# Mutating a minibinder against an Enterococcus MmcQ/YjbR protein

We started from an 84-residue minibinder with three helices, two of which did most of the touching. Its target was an MmcQ/YjbR family DNA-binding protein from Enterococcus. Every structure and outcome you will meet here was predicted on a computer, and none was measured.

Target sequence: MSTVKRISEIEQRIQSFMDYGGTLPGAKSYYRVDWDTNYFEVAGKMFGMLSVQGSLSAIITLKNLPEKNEELREVYPGTVIPGYYANKTHWNSIYLQTTAFSDEGICQLILDSYQLVVAKLTKKHSKHYFLKGRV

Starting binder: SREEQEAKLEFIERMARVIEELLSGKKSRAETIRTARDVLSMLGYAADDFEDMADASALLERVERNYEPLKREERRLRRELRRQ

The two are predicted to dock like this:
């Protein structure tokens, strides 16, 4: 019984999350040279970043409401950390080596981040880009 | 923990590199605006204040204010990790 994932499992996790994020309506997932990281976007707005290489320090960084981010850090201490450097950040990072957080749970957080970004687009751009797909 | 500090340092180093590139003027105007918004969002600024801002100079001024504090934190973390 392992408390951390093997490197090959982390690499599979990275690919699975890249695939999942890219299936969301209007979303793209790809390597972004300027950040040197895997990048999730919808309509040119970032909703996540994901480590490129499988390693014990590999993370996924996702947006959520500040109070939800605080709750996640309390529930998953040592696994979920602040996304960085400003107090009150809208971003958390999750270590991909963890066995405490399921793939399905992380995929839900990817979806949550996407939905926060889309909701802001819907408020501003719904008149011109009325959603034709499922969102 | 050491692992948390290593992940934090890696992110700070990446952020600092992106900010340096922004300030160097190498990116197009559109790329500058997009990337500066990304930086401010990751630093915890309220997205509503800048997500629709199209003024690259104003965005860069906000980004630039964060550069020196970020570099100080980077150096601090490096020193701490080397002592461990």
């Amino acid at each position: 019984m392992s408390t951390v994932k093997r490197i090959s499992e982390i690499e599979q996790r990275i690919q699975s999350f890249m695939d999942y994020g890219g299936t969301l309506p209007g979303a793209k997932s790809y390597y972004r040279v300027d950040w040197d990281t895997n990048y999730f976007e919808v309509a040119g707005k970032m909703f996540g970043m994901l480590s490129v290489q499988g390693s014990l320090s590999a993370i996924i960084t996702l947006k959520n409401l500040p109070e939800k981010n605080e709750e996640l850090r309390e529930v998953y201490p040592g696994t979920v950390i602040p996304g960085y450097y400003a107090n009150k950040t809208h971003w958390n990072s999750i270590y991909l080596q963890t066995t405490a957080f399921s793939d399905e749970g992380i995929c839900q957080l990817i979806l949550d981040s996407y939905q926060l970004v889309v909701a802001k687009l819907t408020k501003k751009h719904s008149k011109h880009y009325f959603l034709k797909g499922r969102v | 923990s050491r692992e948390e500090q290593e992940a934090k340092l890696e992110f700070i180093e990446r952020m600092a590199r992106v900010i340096e590139e922004l300030l160097s003027g190498k990116k197009s105007r559109a790329e500058t605006i997009r990337t500066a918004r990304d930086v401010l969002s990751m630093l915890g600024y309220a997205a509503d204040d800048f997500e629709d801002m199209a003024d690259a100079s104003a965005l860069l001024e906000r980004v630039e204010r964060n550069y020196e504090p970020l570099k100080r934190e980077e150096r601090r973390l490096r020193r701490e990790l080397r002592r461990q």

The binder's first helix ran past the target's Tyr95, Tyr84 and Tyr85 to Trp35, on a loop. Its second helix met Trp35 too, and lay across strands carrying Arg32, Tyr39, Glu41, Met46 and Trp91. The loop that followed offered acidic side chains to the target's Lys120 and Lys124.

Each variant was made from the best design so far, which I'll call the reference, and compared with it.

## Asp38Thr

The binder's Asp38, in the second helix, formed a salt bridge with the target's Arg32, hydrogen-bonded to Tyr39 and packed against Trp35 and Met46. The predicted outcome of Asp38Thr was a large loss of binding. The model could no longer place the binder with confidence. Threonine is short and uncharged, so it probably left Arg32 without a partner.

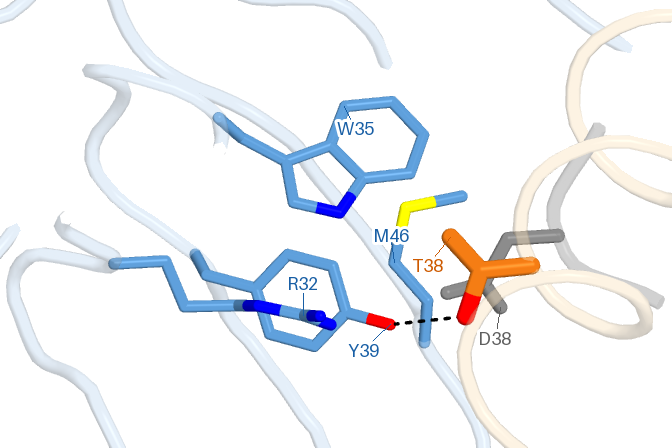
Asp38Thr near Arg32, Trp35, Tyr39 and Met46, with the old side chain gray, the new one orange and the target's residues blue. Each close-up shows one of several predicted models, with close polar atoms joined by dashes; some don't hold up in repeat predictions, and the text doesn't count them.

## Asp38Glu

Now take the same aspartate, paired with the target's Arg32, and lengthen it by one carbon. Carrying Asp38Glu, the binder was predicted to bind more strongly than the reference. Glutamate kept the salt bridge and the hydrogen bond to Tyr39, added a hydrogen bond to Trp35, and packed against both rings. The extra reach apparently suited the site, even though the binder's Lys8 lost touch with the target's Tyr84. This variant became the reference.

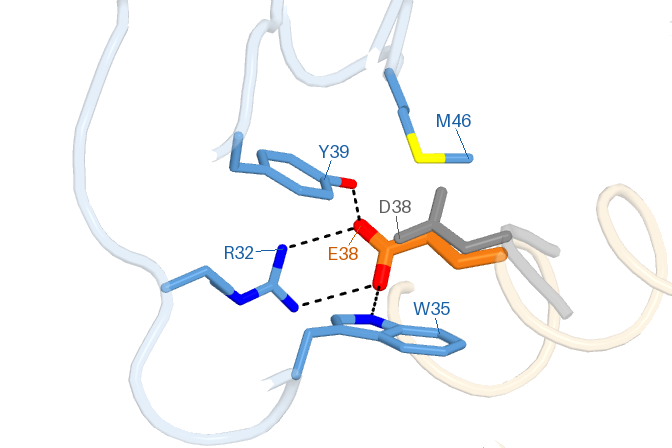
Asp38Glu beside the target's Arg32, Trp35, Tyr39 and Met46.

## Asp52Gln

In the loop after the second helix, the binder's Asp52 made a salt bridge with the target's Lys124. The thing to know about Asp52Gln is that it weakened the modelled interaction. Glutamine only grazed the lysine. An amide can hydrogen-bond, but it has no negative charge, and charge seems to have been what mattered here.

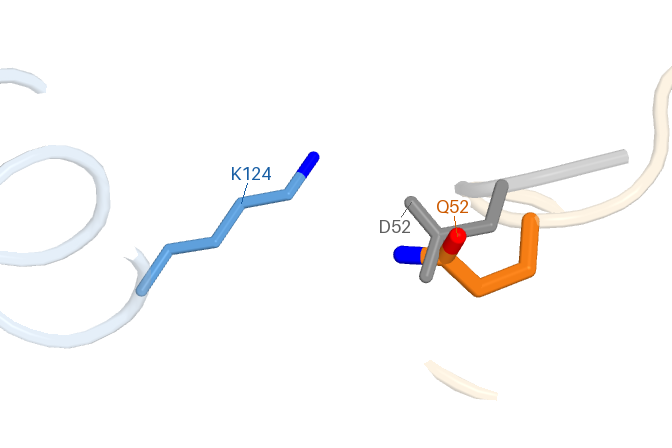
Asp52Gln and the target's Lys124.

## Arg34Glu

The binder's Arg34, in the second helix, had mixed company: a salt bridge with the target's Glu41, but a like charge nearby in Arg32. Going by the prediction, I'd call Arg34Glu a heavy loser for binding. No reliable docked arrangement emerged. Reversing the charge might have eased the repulsion from Arg32, but it presumably turned the attraction to Glu41 into a costlier repulsion.

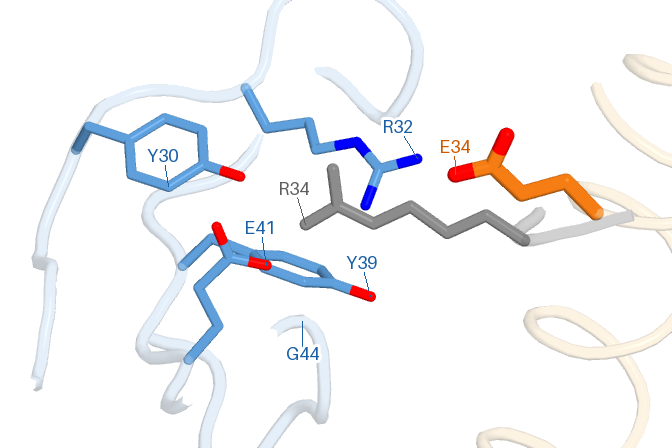
Arg34Glu among the target's Tyr30, Arg32, Tyr39 and Glu41.

## Lys27Phe

From the loop between the first two helices, the binder's Lys27 formed a salt bridge with the target's Asp34. In the Lys27Phe variant, the computed association was far weaker than in the reference. Where the binder sat became uncertain. A phenyl ring cannot pair with a carboxylate as lysine does, which likely accounted for some of the loss.

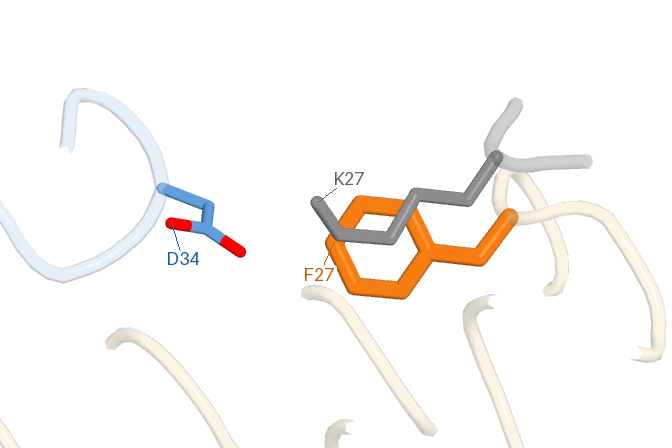
Lys27Phe and the target's Asp34.

## Lys8Trp

The binder's Lys8, in the first helix, had no consistent contact with the target in the reference. When Lys8Trp was introduced, the predicted verdict for binding was severe impairment. Yet the tryptophan packed along the target's Ile81, Pro82, Gly83, Tyr84 and Tyr85, while the binder's Leu43 came off Tyr85. Perhaps the big ring disturbed how that loop met the rest of the binder. Notice that touching more of the target did not make a better design.

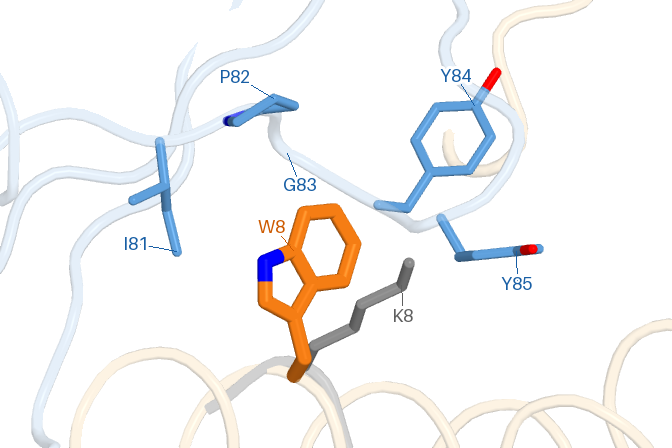
Lys8Trp alongside the target's Ile81, Pro82, Gly83, Tyr84 and Tyr85.

## Thr35Phe

Back in the second helix, the binder's Thr35 lightly brushed the target's Arg32, Asp34 and Trp35. The outcome of Thr35Phe was a steep drop in predicted binding. The model found no placement it could trust. My reading is that a small polar side chain fitted this corner and a bulky ring crowded it.

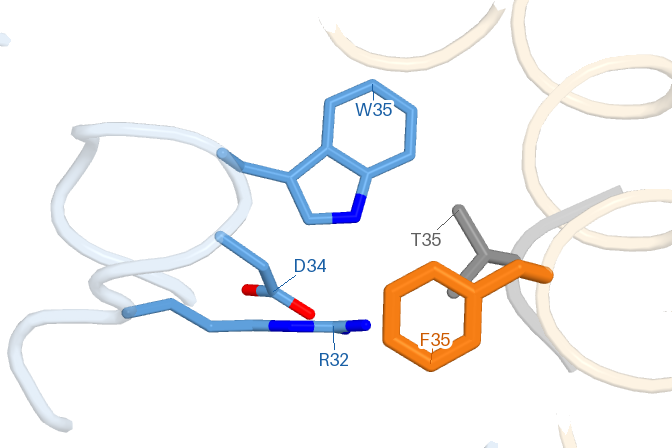
Thr35Phe next to the target's Arg32, Asp34 and Trp35.

## Glu10Ser

The binder's Glu10, in the first helix, just reached the target's Ser57. With Glu10Ser, the design was expected to be a weaker binder than the reference. Serine made no lasting contact, although the binder's Glu51 gained a salt bridge with the target's Lys45. These contacts hardly explain the loss. Serine favors a helix less than glutamate does, which may have contributed.

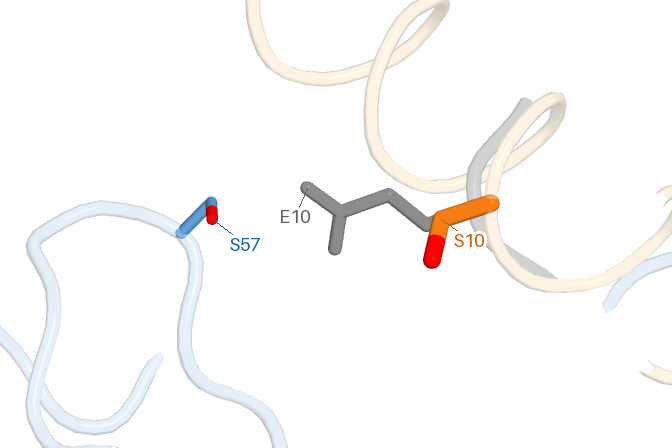
Glu10Ser and the target's Ser57.

## Phe50Tyr

The binder's Phe50 sat in the loop after the second helix, without any regular contact with the target. Phe50Tyr, which added just a hydroxyl group, strengthened the predicted interaction. Tyrosine stayed clear of the target too, so the contacts offer no explanation. An effect on the binder's own loop is possible, but that is a guess. This variant became the reference, now Asp38Glu/Phe50Tyr.

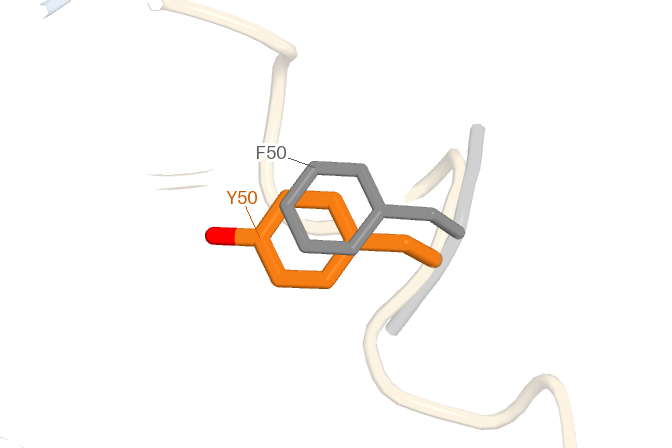
Phe50Tyr, with no target residue close enough to be drawn.

## Leu70Ala

From the third helix, the binder's Leu70 packed against the target's Tyr85. I'd call Leu70Ala about neutral for predicted binding. Alanine scarcely reached the ring, and the binder's Leu43 shifted from Tyr85 to Tyr84. Meanwhile the binder's Glu3 met the target's Leu56, and its Arg17 formed a salt bridge with the target's Asp36. Either the leucine contributed little or these adjustments made up for it. The reference stayed as it was.

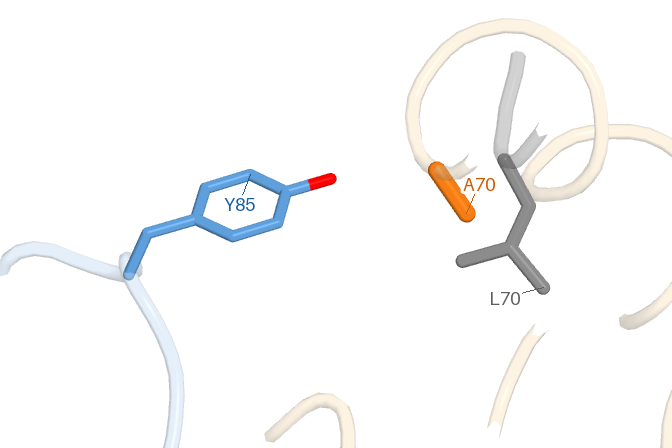
Leu70Ala and the target's Tyr85.

## Asp49Gly

The binder's Asp49 was another loop residue with no settled partner on the target. In the Asp49Gly variant, modelled binding was about as strong as in the reference. Glycine found no partner either. Elsewhere, the binder's Ile12 moved from the target's Tyr85 to Tyr84, its Arg14 packed against Thr37, and its Arg17 paired with Asp36. This side chain seemed dispensable, but removing it brought no advantage, and the mutation was not kept.

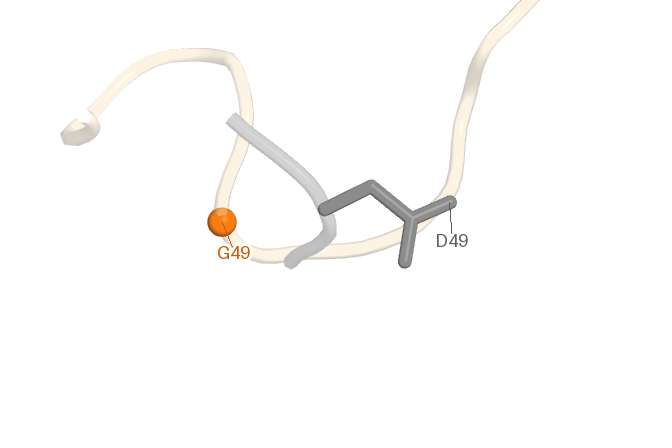
Asp49Gly, with no target residue near enough to appear.

## Ile12Glu

The binder's Ile12, in the first helix, rested against the target's Tyr85. Once Ile12Glu was introduced, the computed verdict was impaired binding. Glutamate still packed against Tyr85, and the binder's Met42 gained contact with the target's Met49, but the binder's Thr35 lost a hydrogen bond to the target's Arg32. A charge was probably a poor substitute for a hydrocarbon beside that ring.

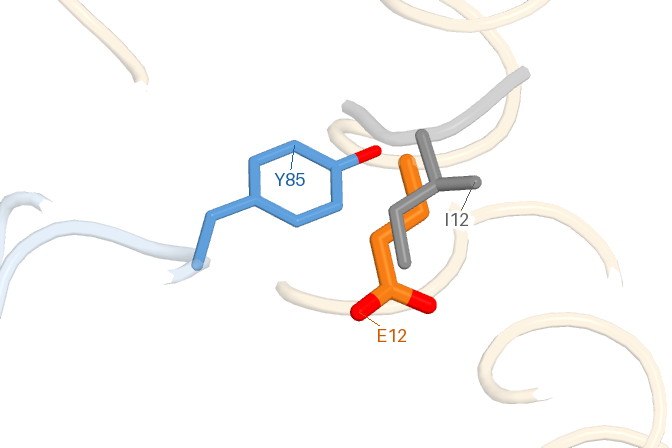
Ile12Glu against the target's Tyr85.

## Glu38Phe

In the reference, the binder's Glu38 paired with the target's Arg32, hydrogen-bonded to Trp35 and Tyr39, and packed against both of those and Met46. The outcome of Glu38Phe was a large predicted loss of binding. Phenylalanine still packed against Trp35 and Met46, but made none of the polar contacts. The binder's Arg14 and Met15 also lost contacts with the target's Trp35, and its Thr35 lost the hydrogen bond to Arg32.

The binder's Glu31 picked up the salt bridge to Arg32, though it came close to the target's like-charged Asp34. Put threonine, phenylalanine, aspartate and glutamate together, and position 38 appeared to need a carboxylate, preferably on the longer arm.

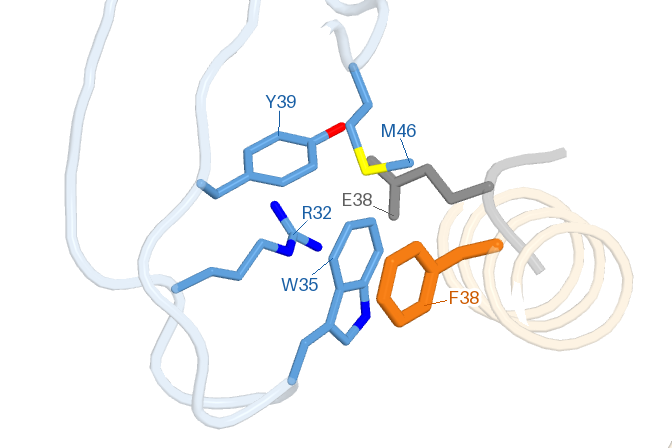
Glu38Phe amid the target's Arg32, Trp35, Tyr39 and Met46.

## Leu43Phe

At the end of the second helix, the binder's Leu43 packed against the target's Tyr85. Carrying Leu43Phe, the binder was predicted to hold the target less tightly than the reference did. The ring only skimmed Tyr84 and Ala86. Being hydrophobic was apparently not enough, and leucine's branched shape may have fitted this loop better.

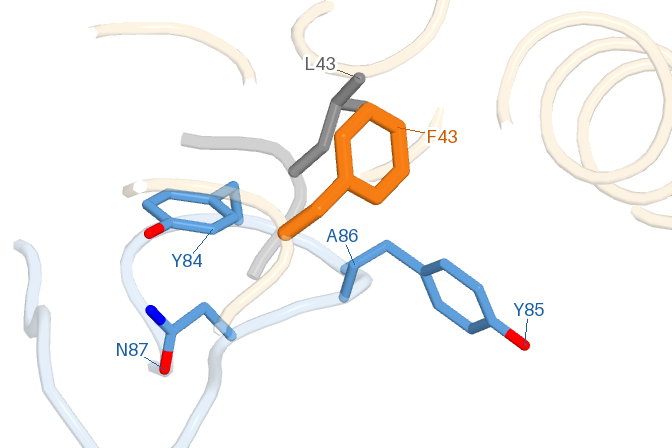
Leu43Phe near the target's Tyr84, Tyr85, Ala86 and Asn87.

## Gly44His

Next door, the binder's Gly44 began the loop and had no stable contact with the target. What the model said of Gly44His was that it weakened the interaction. Histidine made glancing contact with the target's His90. The binder's Leu43 moved from Tyr85 to Tyr84, and its Glu51 paired with the target's Lys124. The contacts leave the cause unclear, but glycine often allows a turn at a helix end that other residues make less easily.

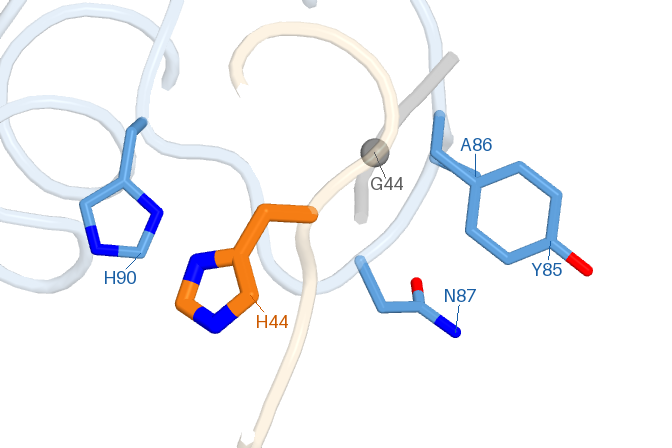
Gly44His near the target's Tyr85, Ala86, Asn87 and His90.

## Leu43Arg

Here the binder's Leu43, still against the target's Tyr85 in the reference, was exchanged for a long, positively charged side chain. I'd call Leu43Arg a major loser for computed binding. Arginine hardly touched Tyr85. Together with the phenylalanine result, this suggested a spot for a compact nonpolar side chain, where a charge was especially unwelcome.

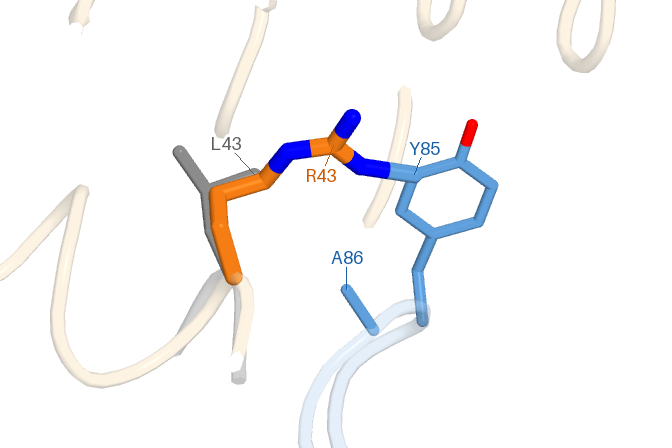
Leu43Arg beside the target's Tyr85 and Ala86.

## Glu73Gln

The binder's Glu73, in the third helix, also lay against the target's Tyr85. In the Glu73Gln variant, predicted binding roughly matched that of the reference. Glutamine, nearly identical in shape, packed against the same ring, so the charge was probably unimportant here. The reference did not change.

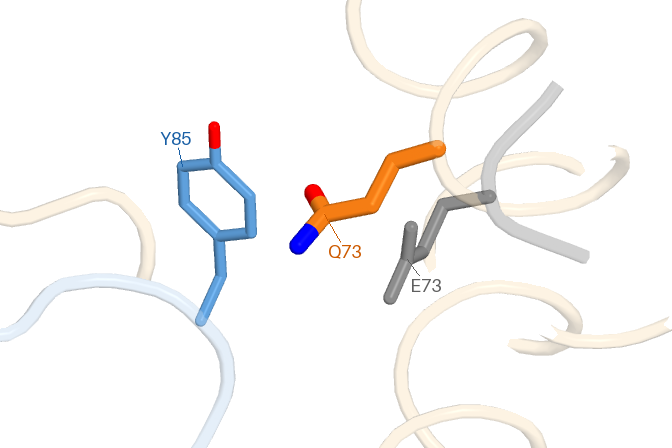
Glu73Gln and the target's Tyr85.

## Met42Leu

The binder's Met42, in the second helix, packed against the target's Met46 and Trp91. With Met42Leu introduced, the predicted verdict for binding was improvement. Leucine kept both contacts and also reached Trp35 and Met49. The binder's Leu43 moved to the target's Tyr84, and along with Ile12 and Leu70 it let go of Tyr85. The branched, less flexible side chain likely filled this hydrophobic patch more snugly. This variant became the reference.

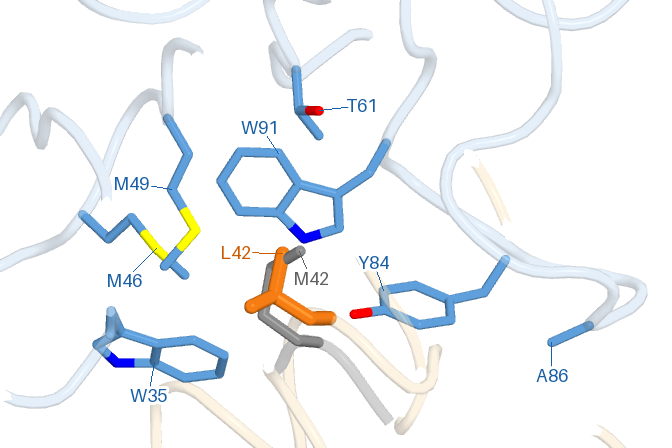
Met42Leu among the target's Trp35, Met46, Met49 and Trp91.

## The resulting design

The best design overall was Asp38Glu/Met42Leu/Phe50Tyr. It was predicted to bind far better than the starting design, and its interface was modelled with confidence.

Final binder: SREEQEAKLEFIERMARVIEELLSGKKSRAETIRTAREVLSLLGYAADDYEDMADASALLERVERNYEPLKREERRLRRELRRQ

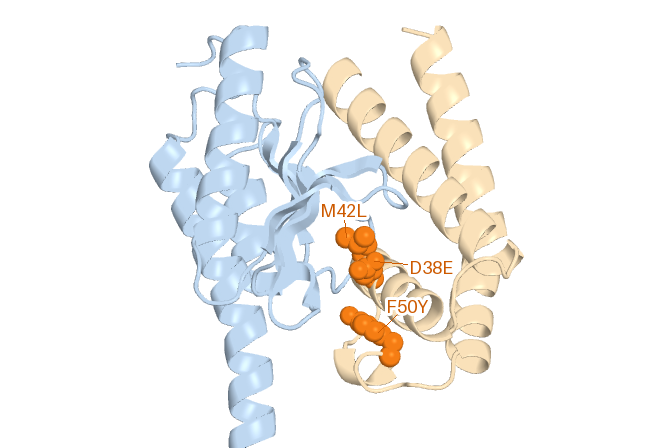
The whole final complex, with the target pale blue, the binder pale orange and the side chains that differ from the start as orange spheres.

## What this target wants

The predictions favored a second helix that combined well-placed charges with close packing. That meant glutamate at binder position 38 for the target's Arg32, Trp35 and Tyr39, and arginine at 34 for Glu41. It also meant a small residue at 35, leucine at 42 for the patch around Met46 and Trp91, and leucine at 43 beside Tyr84 and Tyr85. The binder's Arg14, Met15, Val18 and Val39 also gathered around the target's Trp35, though they were never varied.

In the binder's loops, the predictions favored lysine at 27 for the target's Asp34, aspartate at 52 for Lys124, glycine at 44 and, for unexplained reasons, tyrosine at 50. Positions 49, 70 and 73 tolerated the mutations tried.

The predictions went against giving up those salt bridges, putting large rings at binder positions 8, 35 or 43, placing glutamate at 12 or arginine at 43, and shortening Glu10 to serine. Where the binder met the target, the modelled gains came from modest changes in length or shape that kept the chemistry already there.